Student: The target is ribonuclease P protein component 2 from Archaea, given here in full or as one domain: MMKPILPSLKEKKRYVVFEVKSKNKIKFDSVKSEIFSVTNKMLGEFETSKAGLMFLDDWSGQRGILRVNHTYMDKLKASLLFVKDINKYDVIIQSRGVSGILKKARNKFLYN
The starting binder, a minibinder of 66 residues, is the first parent sequence: DDKEFIIIAKKIFLKLLKKGDRSEIFNLLAVIVSRSDDDDDDDIFWNLAESFASRYFKYMKKIASQ

Predicted complex (target, then binder):
């Protein structure tokens, strides 16, 4: 190989549609804060930064979208298992679907 | 062979729970979750991972309160 760095170390992204199940409606800002908090606790700050977590602005029907590097998708989904409550309300957060294409994630799992 | 995986995962979980090793338990949950189907609300692997996470969480809360 003549190039000093292989340009093909391509980070593939996955869009994880998650649902917050609770007796009460939970505010999106509180959900984002708790998911980041649990992910940092379970993965550590260094691994969490490598996961490339990014919340999209979508929030409908207590569902949101997280973008994550594909190599961290399973660890992200596992971290959701450790969210037990938000603002004193019992919650369950569950993955509803994953796509590598944002339009498909929105249409199939969020706005359908 | 899903039945054999589940049996082995349960044995590993019990060992890790006795150690109290959060990092190894978390890695086990990620492996179990990797087998789950998000389209299935009753997915056996998601339910298994959720059960393990809940048992670990309760165990750690009980120890912390003693």
């Amino acid at each position: 190989m003549m190039k000093p760095i292989l340009p093909s170390l391509k980070e593939k992204k996955r869009y994880v549609v998650f649902e917050v199940k609770s007796k009460n409606k939970i505010k999106f800002d509180s959900v984002k804060s708790e998911i980041f908090s649990v992910t940092n606790k379970m993965l550590g700050e260094f691994e969490t930064s490598k996961a490339g977590l990014m919340f999209l602005d979508d929030w409908s029907g207590q569902r949101g979208i997280l973008r994550v590097n594909h190599t961290y998708m399973d660890k992200l989904k596992a971290s959701l298992l450790f969210v037990k409550d938000i603002n004193k309300y019992d919650v369950i957060i569950q993955s509803r679907g994953v796509s590598g294409i944002l339009k498909k994630a929105r249409n199939k799992f969020l706005y359908n | 062979d899903d039945k054999e995986f589940i049996i082995i995962a349960k044995k590993i979980f019990l060992k890790l729970l006795k150690k109290g090793d959060r990092s190894e338990i978390f890695n086990l949950l990620a492996v179990i979750v990797s087998r789950s189907d998000d389209d299935d609300d009753d997915d056996i692997f998601w339910n298994l991972a959720e059960s393990f996470a809940s048992r670990y969480f309760k165990y750690m809360k009980k120890i912390a309160s003693q």
Which part of the target does it sit on, and how is that known?

Tutor: It is modelled, not measured: a structure prediction model generates both the poses and the binding outcomes discussed here. The site combines helical residues (K41, M42, L43 and the stretch from D74 to F82), the loop residue K84, and strand residues from I92 to V98. It is greasy around M42, A78, L81 and F82, and ringed by lysines. The binder covers it with helix 2, helix 3 and the acidic loop between them. F26 on helix 2 makes the broadest contact, touching M42, L43, K75, A78, S79 and F82. In the loop, D38 pairs with K77 and D41 with R96. On helix 3, W46 lies over K77, L81 and Q94.

Student: Trial 1 is the edit A53P. A53 is on helix 3, resting against the target's L81 and F82. What does proline do there?

Tutor: It is expected to hurt binding badly, so the parent sequence stays. The model gives no trustworthy placement for the variant, so new contacts can't be read. The likely reason is that proline disrupts helices, and residue 53 is within one.

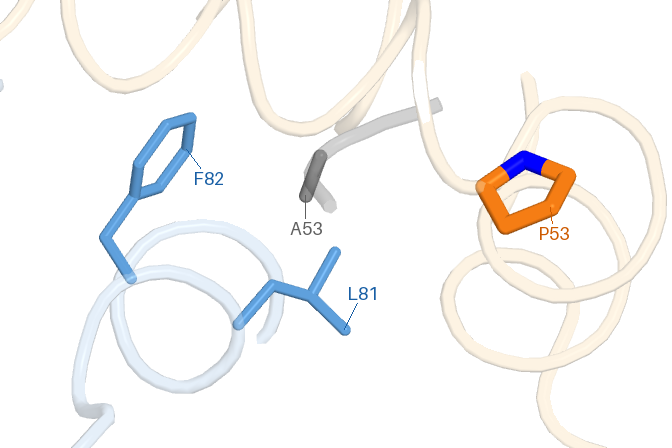
A53P on the binder, with the variant laid onto the earlier design's pose: old side chain gray, new one orange, and target residues L81 and F82 blue. Here and below, any dashes link polar atoms that lie close in one sampled model; some don't hold up in repeat predictions, and the text doesn't count them.

Student: Trial 2 pairs two helix 3 edits, A53L/F57W. A53 touches L81 and F82, while F57 lies along K84. Both new side chains are larger. Does that help?

Tutor: The pair underperforms the parent sequence in silico, which is kept. L53 still meets L81 and F82, and W57 reaches F82 as well as K84, but Y56 loses its own contact with F82. Perhaps the added bulk crowds the neighbouring tyrosine. The two edits came together, so neither can be singled out.

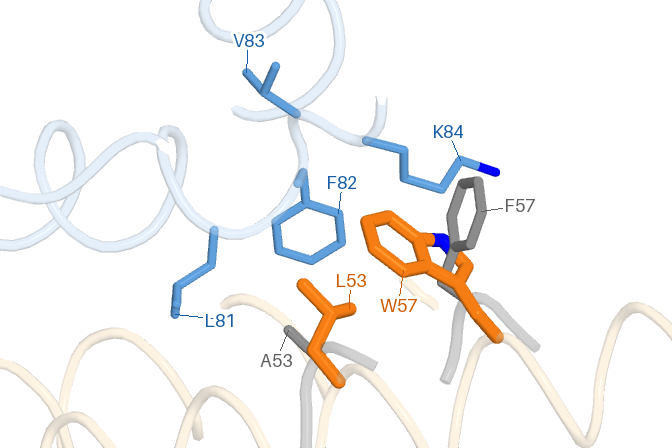
A53L and F57W on the binder, with target residues L81, F82, V83 and K84.

Student: Trial 3 is L29Y. L29, on helix 2, sits against F82. Would an aromatic ring pair well with that phenylalanine?

Tutor: Predicted binding is far weaker, and the parent sequence is unchanged. The model no longer commits to a position for the binder, so no contact of Y29 can be relied on. Tyrosine is larger than leucine and carries a polar hydroxyl, which may suit this greasy spot poorly.

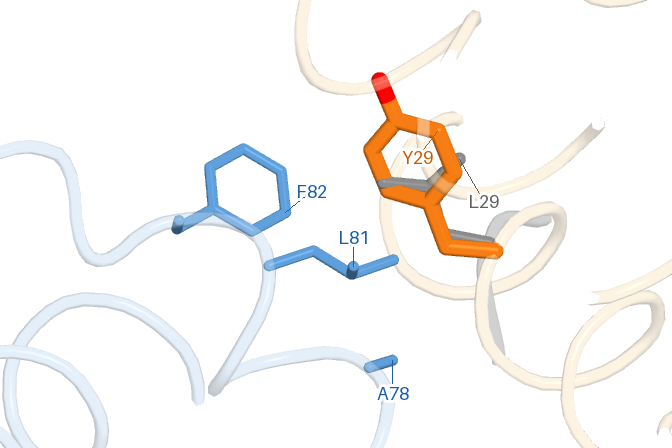
L29Y on the binder, with target residues A78, L81 and F82.

Student: Trial 4 is A49R. A49 is on helix 3 and only grazes L81. Is there room for a long, charged side chain?

Tutor: The edit is predicted to impair binding severely, so A49 remains. The variant's pose is too uncertain to interpret. A plausible reason is that arginine brings both bulk and charge to a place where a tiny side chain sits beside a nonpolar leucine.

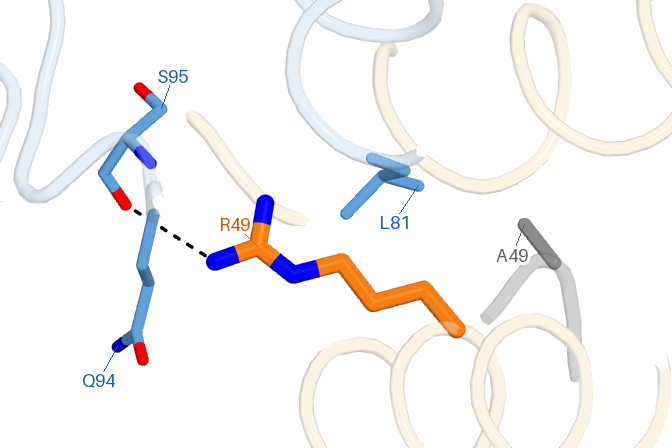
A49R on the binder, with target residues L81, Q94 and S95.

Student: Trial 5 returns to position 53 with A53E. The alanine there touches L81 and F82, but lysines are not far off. Could a negative charge pay?

Tutor: It is inferior by a wide margin in the predictions, and the parent sequence stands. Again there is no dependable pose, so nothing shows E53 finding a lysine. The contacts it replaces are with two nonpolar residues, and a charged side chain is probably costly to bury against them.

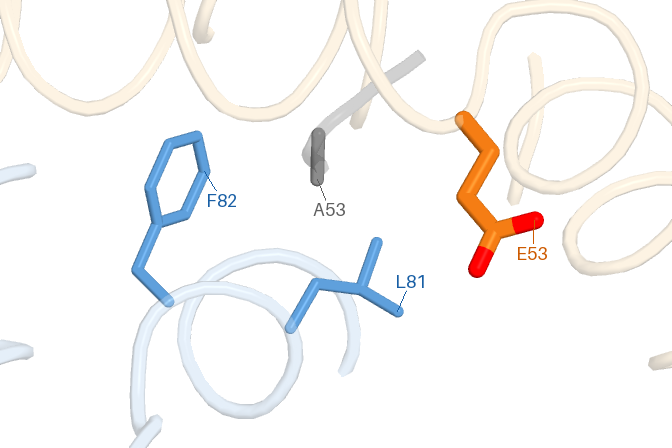
A53E on the binder, with the variant laid onto the earlier design's pose and target residues L81 and F82.

Student: Trial 6 is L29G. It removes the side chain that meets F82 on helix 2. How much does one leucine matter?

Tutor: A great deal, by the predictions: binding is expected to be far weaker, and L29 is kept. The model can't place this variant with confidence either. Glycine offers no side chain to cover F82 and also tends to loosen helices, so either effect could contribute. With trial 3, both a larger, more polar residue and an absent side chain fare badly here.

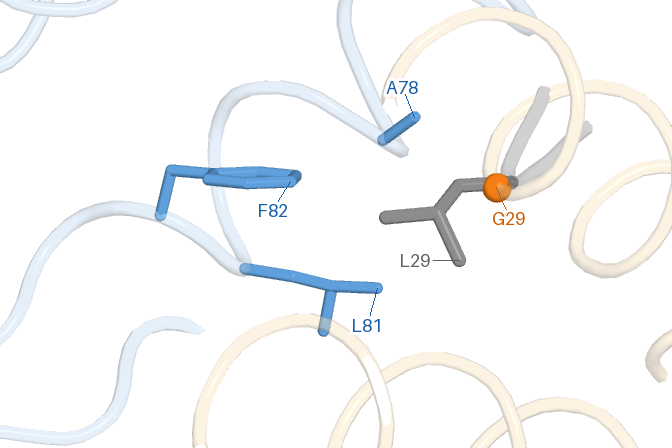
L29G on the binder, with target residues A78, L81 and F82.

Student: Trial 7 is V33Y. V33, on helix 2, touches K77 and A78. Tyrosine could cover more of the surface, couldn't it?

Tutor: In silico it underperforms by a large margin, and the parent sequence is retained. Where Y33 would sit is left unresolved. The simplest inference is size: valine fits beside the small A78, and a tyrosine may not.

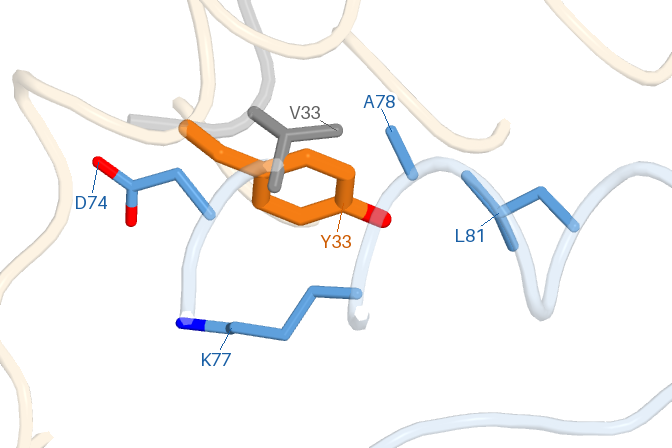
V33Y on the binder, with target residues D74, K77, A78 and L81.

Student: Trial 8 changes two helix 2 residues, R22Y/F26W. R22 touches M42, and F26 is the broad contact with M42, L43, K75, A78, S79 and F82. What happens with two new aromatics?

Tutor: Predicted binding drops sharply, and neither edit is carried forward. The predicted complex is too unsure to show what Y22 or W26 touches. Tryptophan may be too large for the space phenylalanine fills, but this trial can't separate that from the loss of arginine.

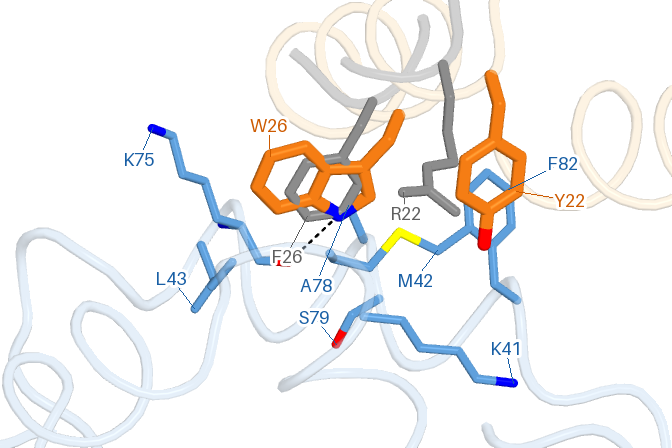
R22Y and F26W on the binder, with target residues K41, M42, L43, K75, A78, S79 and F82.

Student: Trial 9 is A30V. A30 is on helix 2 and touches only K75. Does a slightly larger nonpolar side chain change much?

Tutor: Yes, it is predicted to improve binding by a large margin, and A30V joins the parent sequence. V30 now reaches D74, K75 and A78. Elsewhere, R22 gains contact with K41, S36 hydrogen-bonds to K77 and W46 touches S95, while D38 loses its hydrogen bond to S95 and its contact with G97. The likely gain is the extra nonpolar surface, which valine adds without much bulk.

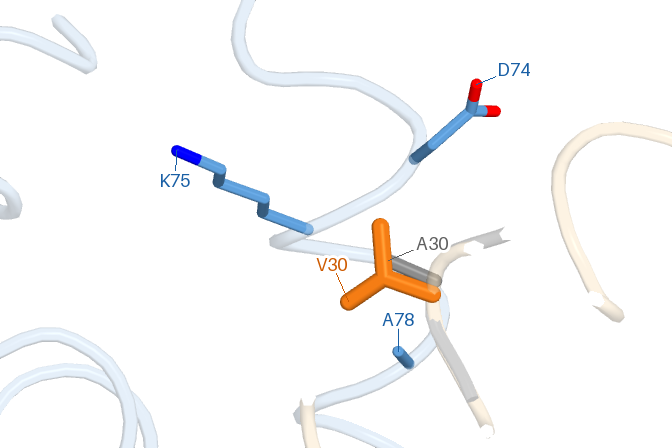
A30V on the binder, with target residues D74, K75 and A78.

Student: Trial 10, on the parent with V30, is I8K/F26L. I8 is on helix 1 with no steady target contact, and F26 still has its six partners. Can leucine stand in for phenylalanine?

Tutor: The pair is expected to hurt binding badly, so both edits are dropped. L26 keeps only M42 and A78, K8 still touches nothing steadily, and R22 loses K41. Leucine's smaller surface is a likely part of the problem, but I8K could also matter, for instance within the binder itself.

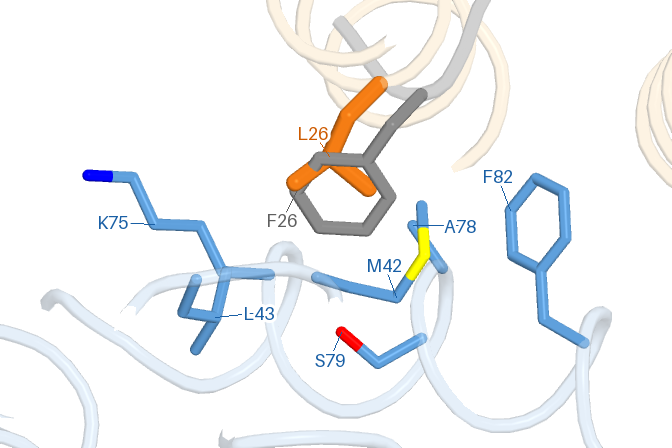
F26L on the binder, with target residues M42, L43, K75, A78, S79 and F82.

Student: Trial 11 tests R22Y alone. In the current parent, R22 lies against K41 and M42, and its side chain hydrogen-bonds to the backbone of K41. But it also places a positive charge near that lysine. Is arginine worth keeping?

Tutor: By the predictions, yes: R22Y is far inferior, and R22 stays. Y22 makes no steady target contact, and S36 also loses its hydrogen bond to K77. Arginine's long, polar side chain seems to earn its place despite the neighbouring charge. So R22Y is harmful without F26W, at least in this parent; F26W alone remains untested.

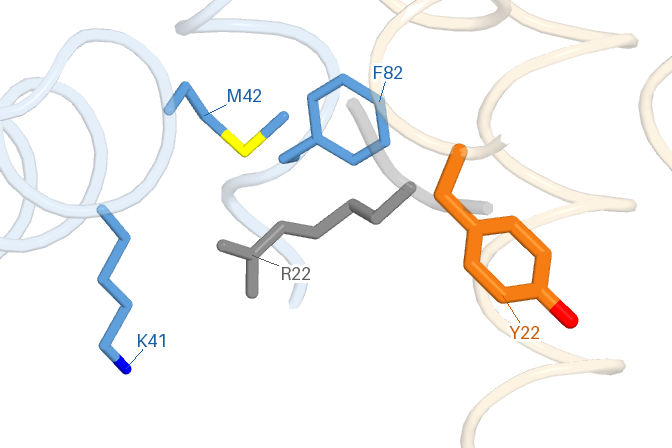
R22Y on the binder, with target residues K41, M42 and F82.

Student: Trial 12 is D37N/S54N. D37 is in the loop and S54 on helix 3, and neither has a steady target contact in the current parent. Do two asparagines do anything?

Tutor: The pair outperforms the parent sequence in silico, by a plain margin, and both edits are carried forward. N54 hydrogen-bonds to K84, while N37 just brushes K77. In the loop, D40 takes over the salt bridge to K77 from D38 and adds a hydrogen bond to S95. The new bond to K84 is a reasonable explanation, but the edits are not tested apart.

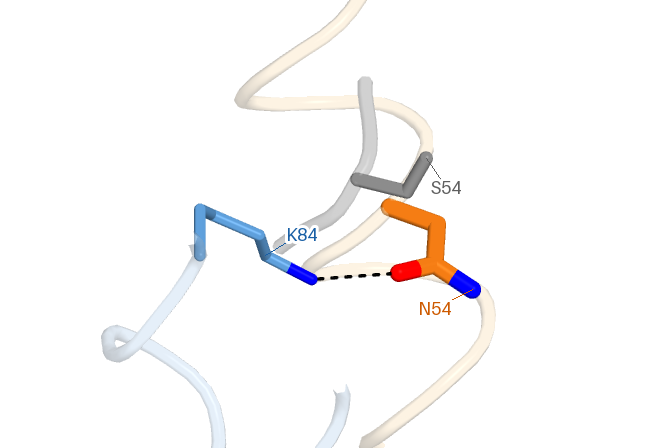
S54N on the binder, with target residue K84.

Student: Trial 13 is A49M/F57V, both on helix 3. A49 grazes L81, and F57 now touches both F82 and K84. Does methionine make up for a smaller residue at 57?

Tutor: No, predicted binding is far weaker, and the parent sequence stays. M49 does settle against L81, but V57 keeps only K84, and F26 loses F82 too. Weaker cover over F82 is a likely factor, though the trial can't divide the blame between the edits.

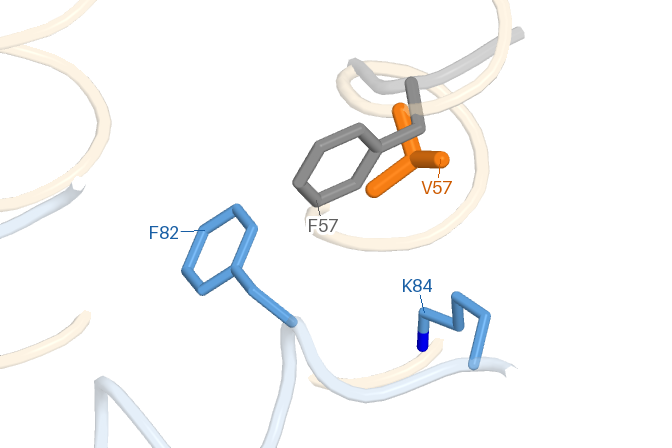
F57V on the binder, with the old binder laid onto the new pose and target residues F82 and K84.

Student: Trial 14 is S34A. S34 ends up against D74 from helix 2. Does its hydroxyl matter?

Tutor: Apparently not: the score is about level, and the parent sequence keeps S34. A34 still touches D74. Since the serine shows no hydrogen bond to D74, losing the hydroxyl would plausibly cost little.

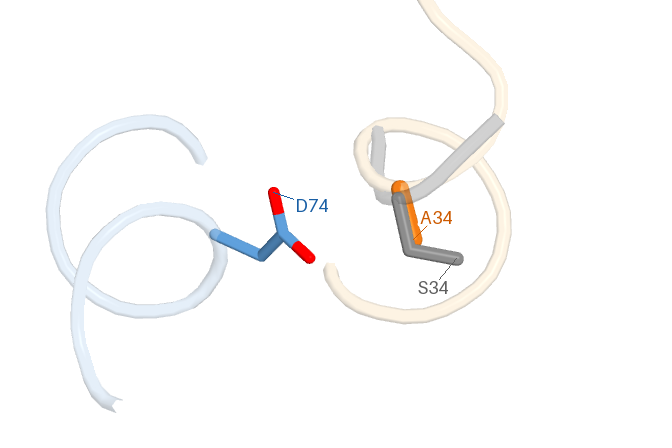
S34A on the binder, with target residue D74.

Student: Trial 15 is S34N, at the same spot against D74. Asparagine could hydrogen-bond to that aspartate. Is that an advantage?

Tutor: It does form that bond, yet it is predicted to impair binding severely, so S34 remains. V33 loses D74, S36 loses its hydrogen bond to K77, and D38 loses its backbone bond to V98, although D38 regains K77 and S95. Asparagine's extra size may disturb the nearby loop, but the contacts don't settle it.

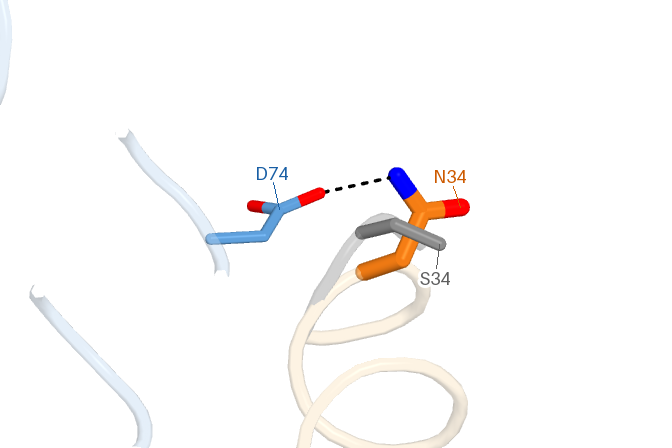
S34N on the binder, with target residue D74.

Student: Trial 16 is F57A, which isolates position 57. F57 covers F82 and K84. Is the ring needed?

Tutor: It seems to be: the edit is inferior by the score, though not drastically, and F57 stays. A57 still touches K84 but not F82. D38 and D39 gain salt bridges to K77 and K108, while D40 loses K77. Lost nonpolar cover over F82 is the likely cost.

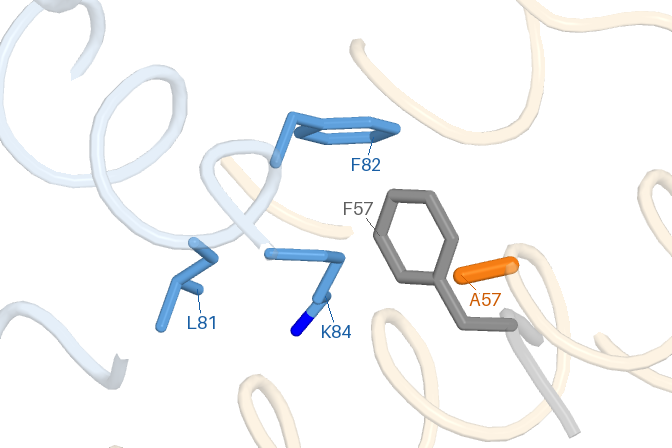
F57A on the binder, with target residues L81, F82 and K84.

Student: Trial 17 is A49T. A49 only grazes L81, and threonine is a modest step up in size. Is that tolerated?

Tutor: No, it is expected to hurt binding badly, and A49 is kept. T49 grazes L81 just as alanine did, and the loop trades some contacts for others: D38 and D39 gain salt bridges, while S36 loses K77. These contacts don't explain so large a drop. Tight space is only a guess, though it fits the arginine and methionine variants too.

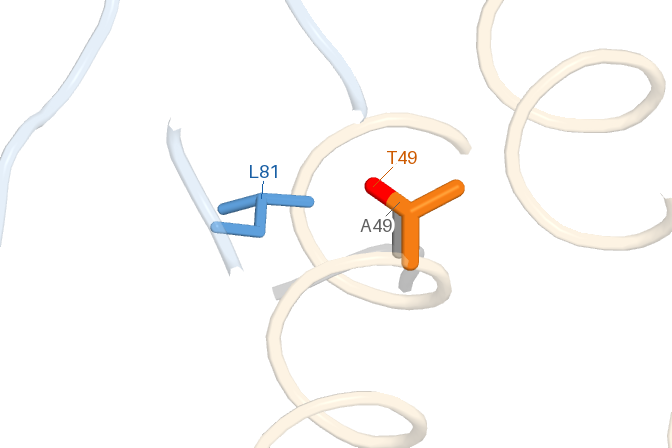
A49T on the binder, with target residue L81.

Student: Trial 18 is V30Y. V30 now touches D74 and K75. Would a still larger side chain add to that?

Tutor: Predicted binding is much weaker, and V30 stays. Y30 touches the same two residues, so it gains no new partner, while D40 loses its bonds to K77 and S95, and D38 moves near the like-charged D74. Tyrosine's size may push the loop out of place.

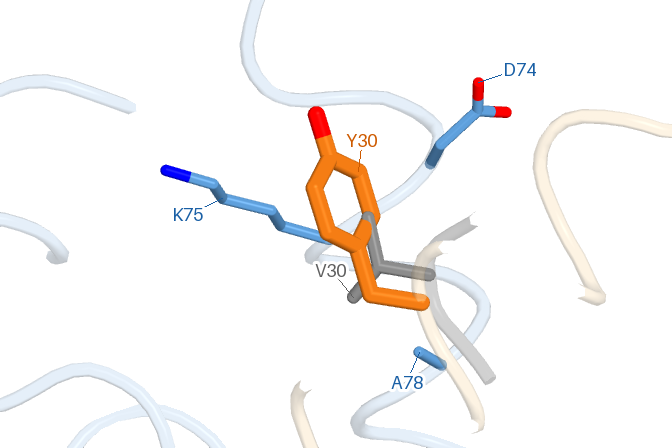
V30Y on the binder, with target residues D74, K75 and A78.

Student: Which sequence is the overall best?

Tutor: The one carrying A30V, D37N and S54N, predicted to bind far more strongly than the start: DDKEFIIIAKKIFLKLLKKGDRSEIFNLLVVIVSRSNDDDDDDIFWNLAESFANRYFKYMKKIASQ

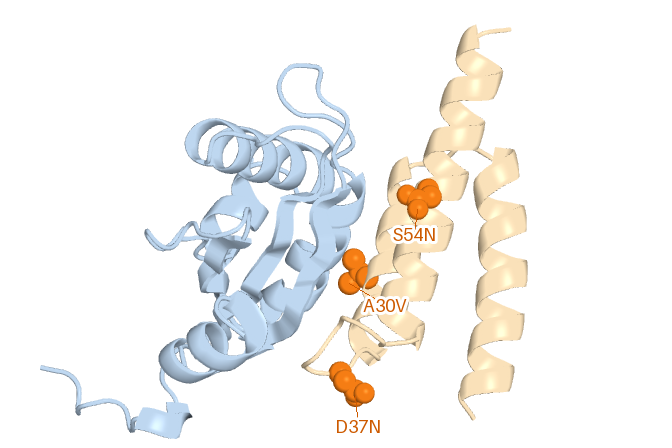
The whole final complex, target pale blue and binder pale orange, with the side chains that differ from the start shown as orange spheres.

Student: What does this target want from a binder, then?

Tutor: The predictions favor a nonpolar core on helix 2. L29 should stay leucine over F82, since both tyrosine and glycine fail. Position 30 wants a mid-sized nonpolar residue: valine beats alanine, and tyrosine is too much. V33 is better left than swapped for tyrosine. F26 looks central, but its replacements were only tried alongside other edits. R22 should remain arginine, beside K41 and M42.

On helix 3, the predictions favor a large aromatic at 57, covering F82 and K84; alanine is worse there, and valine fails in company with A49M. Positions 49 and 53 are best kept as alanine. Every larger residue tried there scores worse, some in pairs, and proline fails at 53. N54 probably helps by bonding K84, though it arrived with D37N.

Between the helices, the acidic loop suits the target's basic rim: D40 pairs with K77 and D41 with R96 in the final model, though no trial tests either directly. At 34, serine or alanine will do, but asparagine won't, even with its extra hydrogen bond. So avoid bulk or charge where small side chains meet L81 and F82, and don't judge an edit by one new contact. Whether the design truly binds remains unknown until it is measured.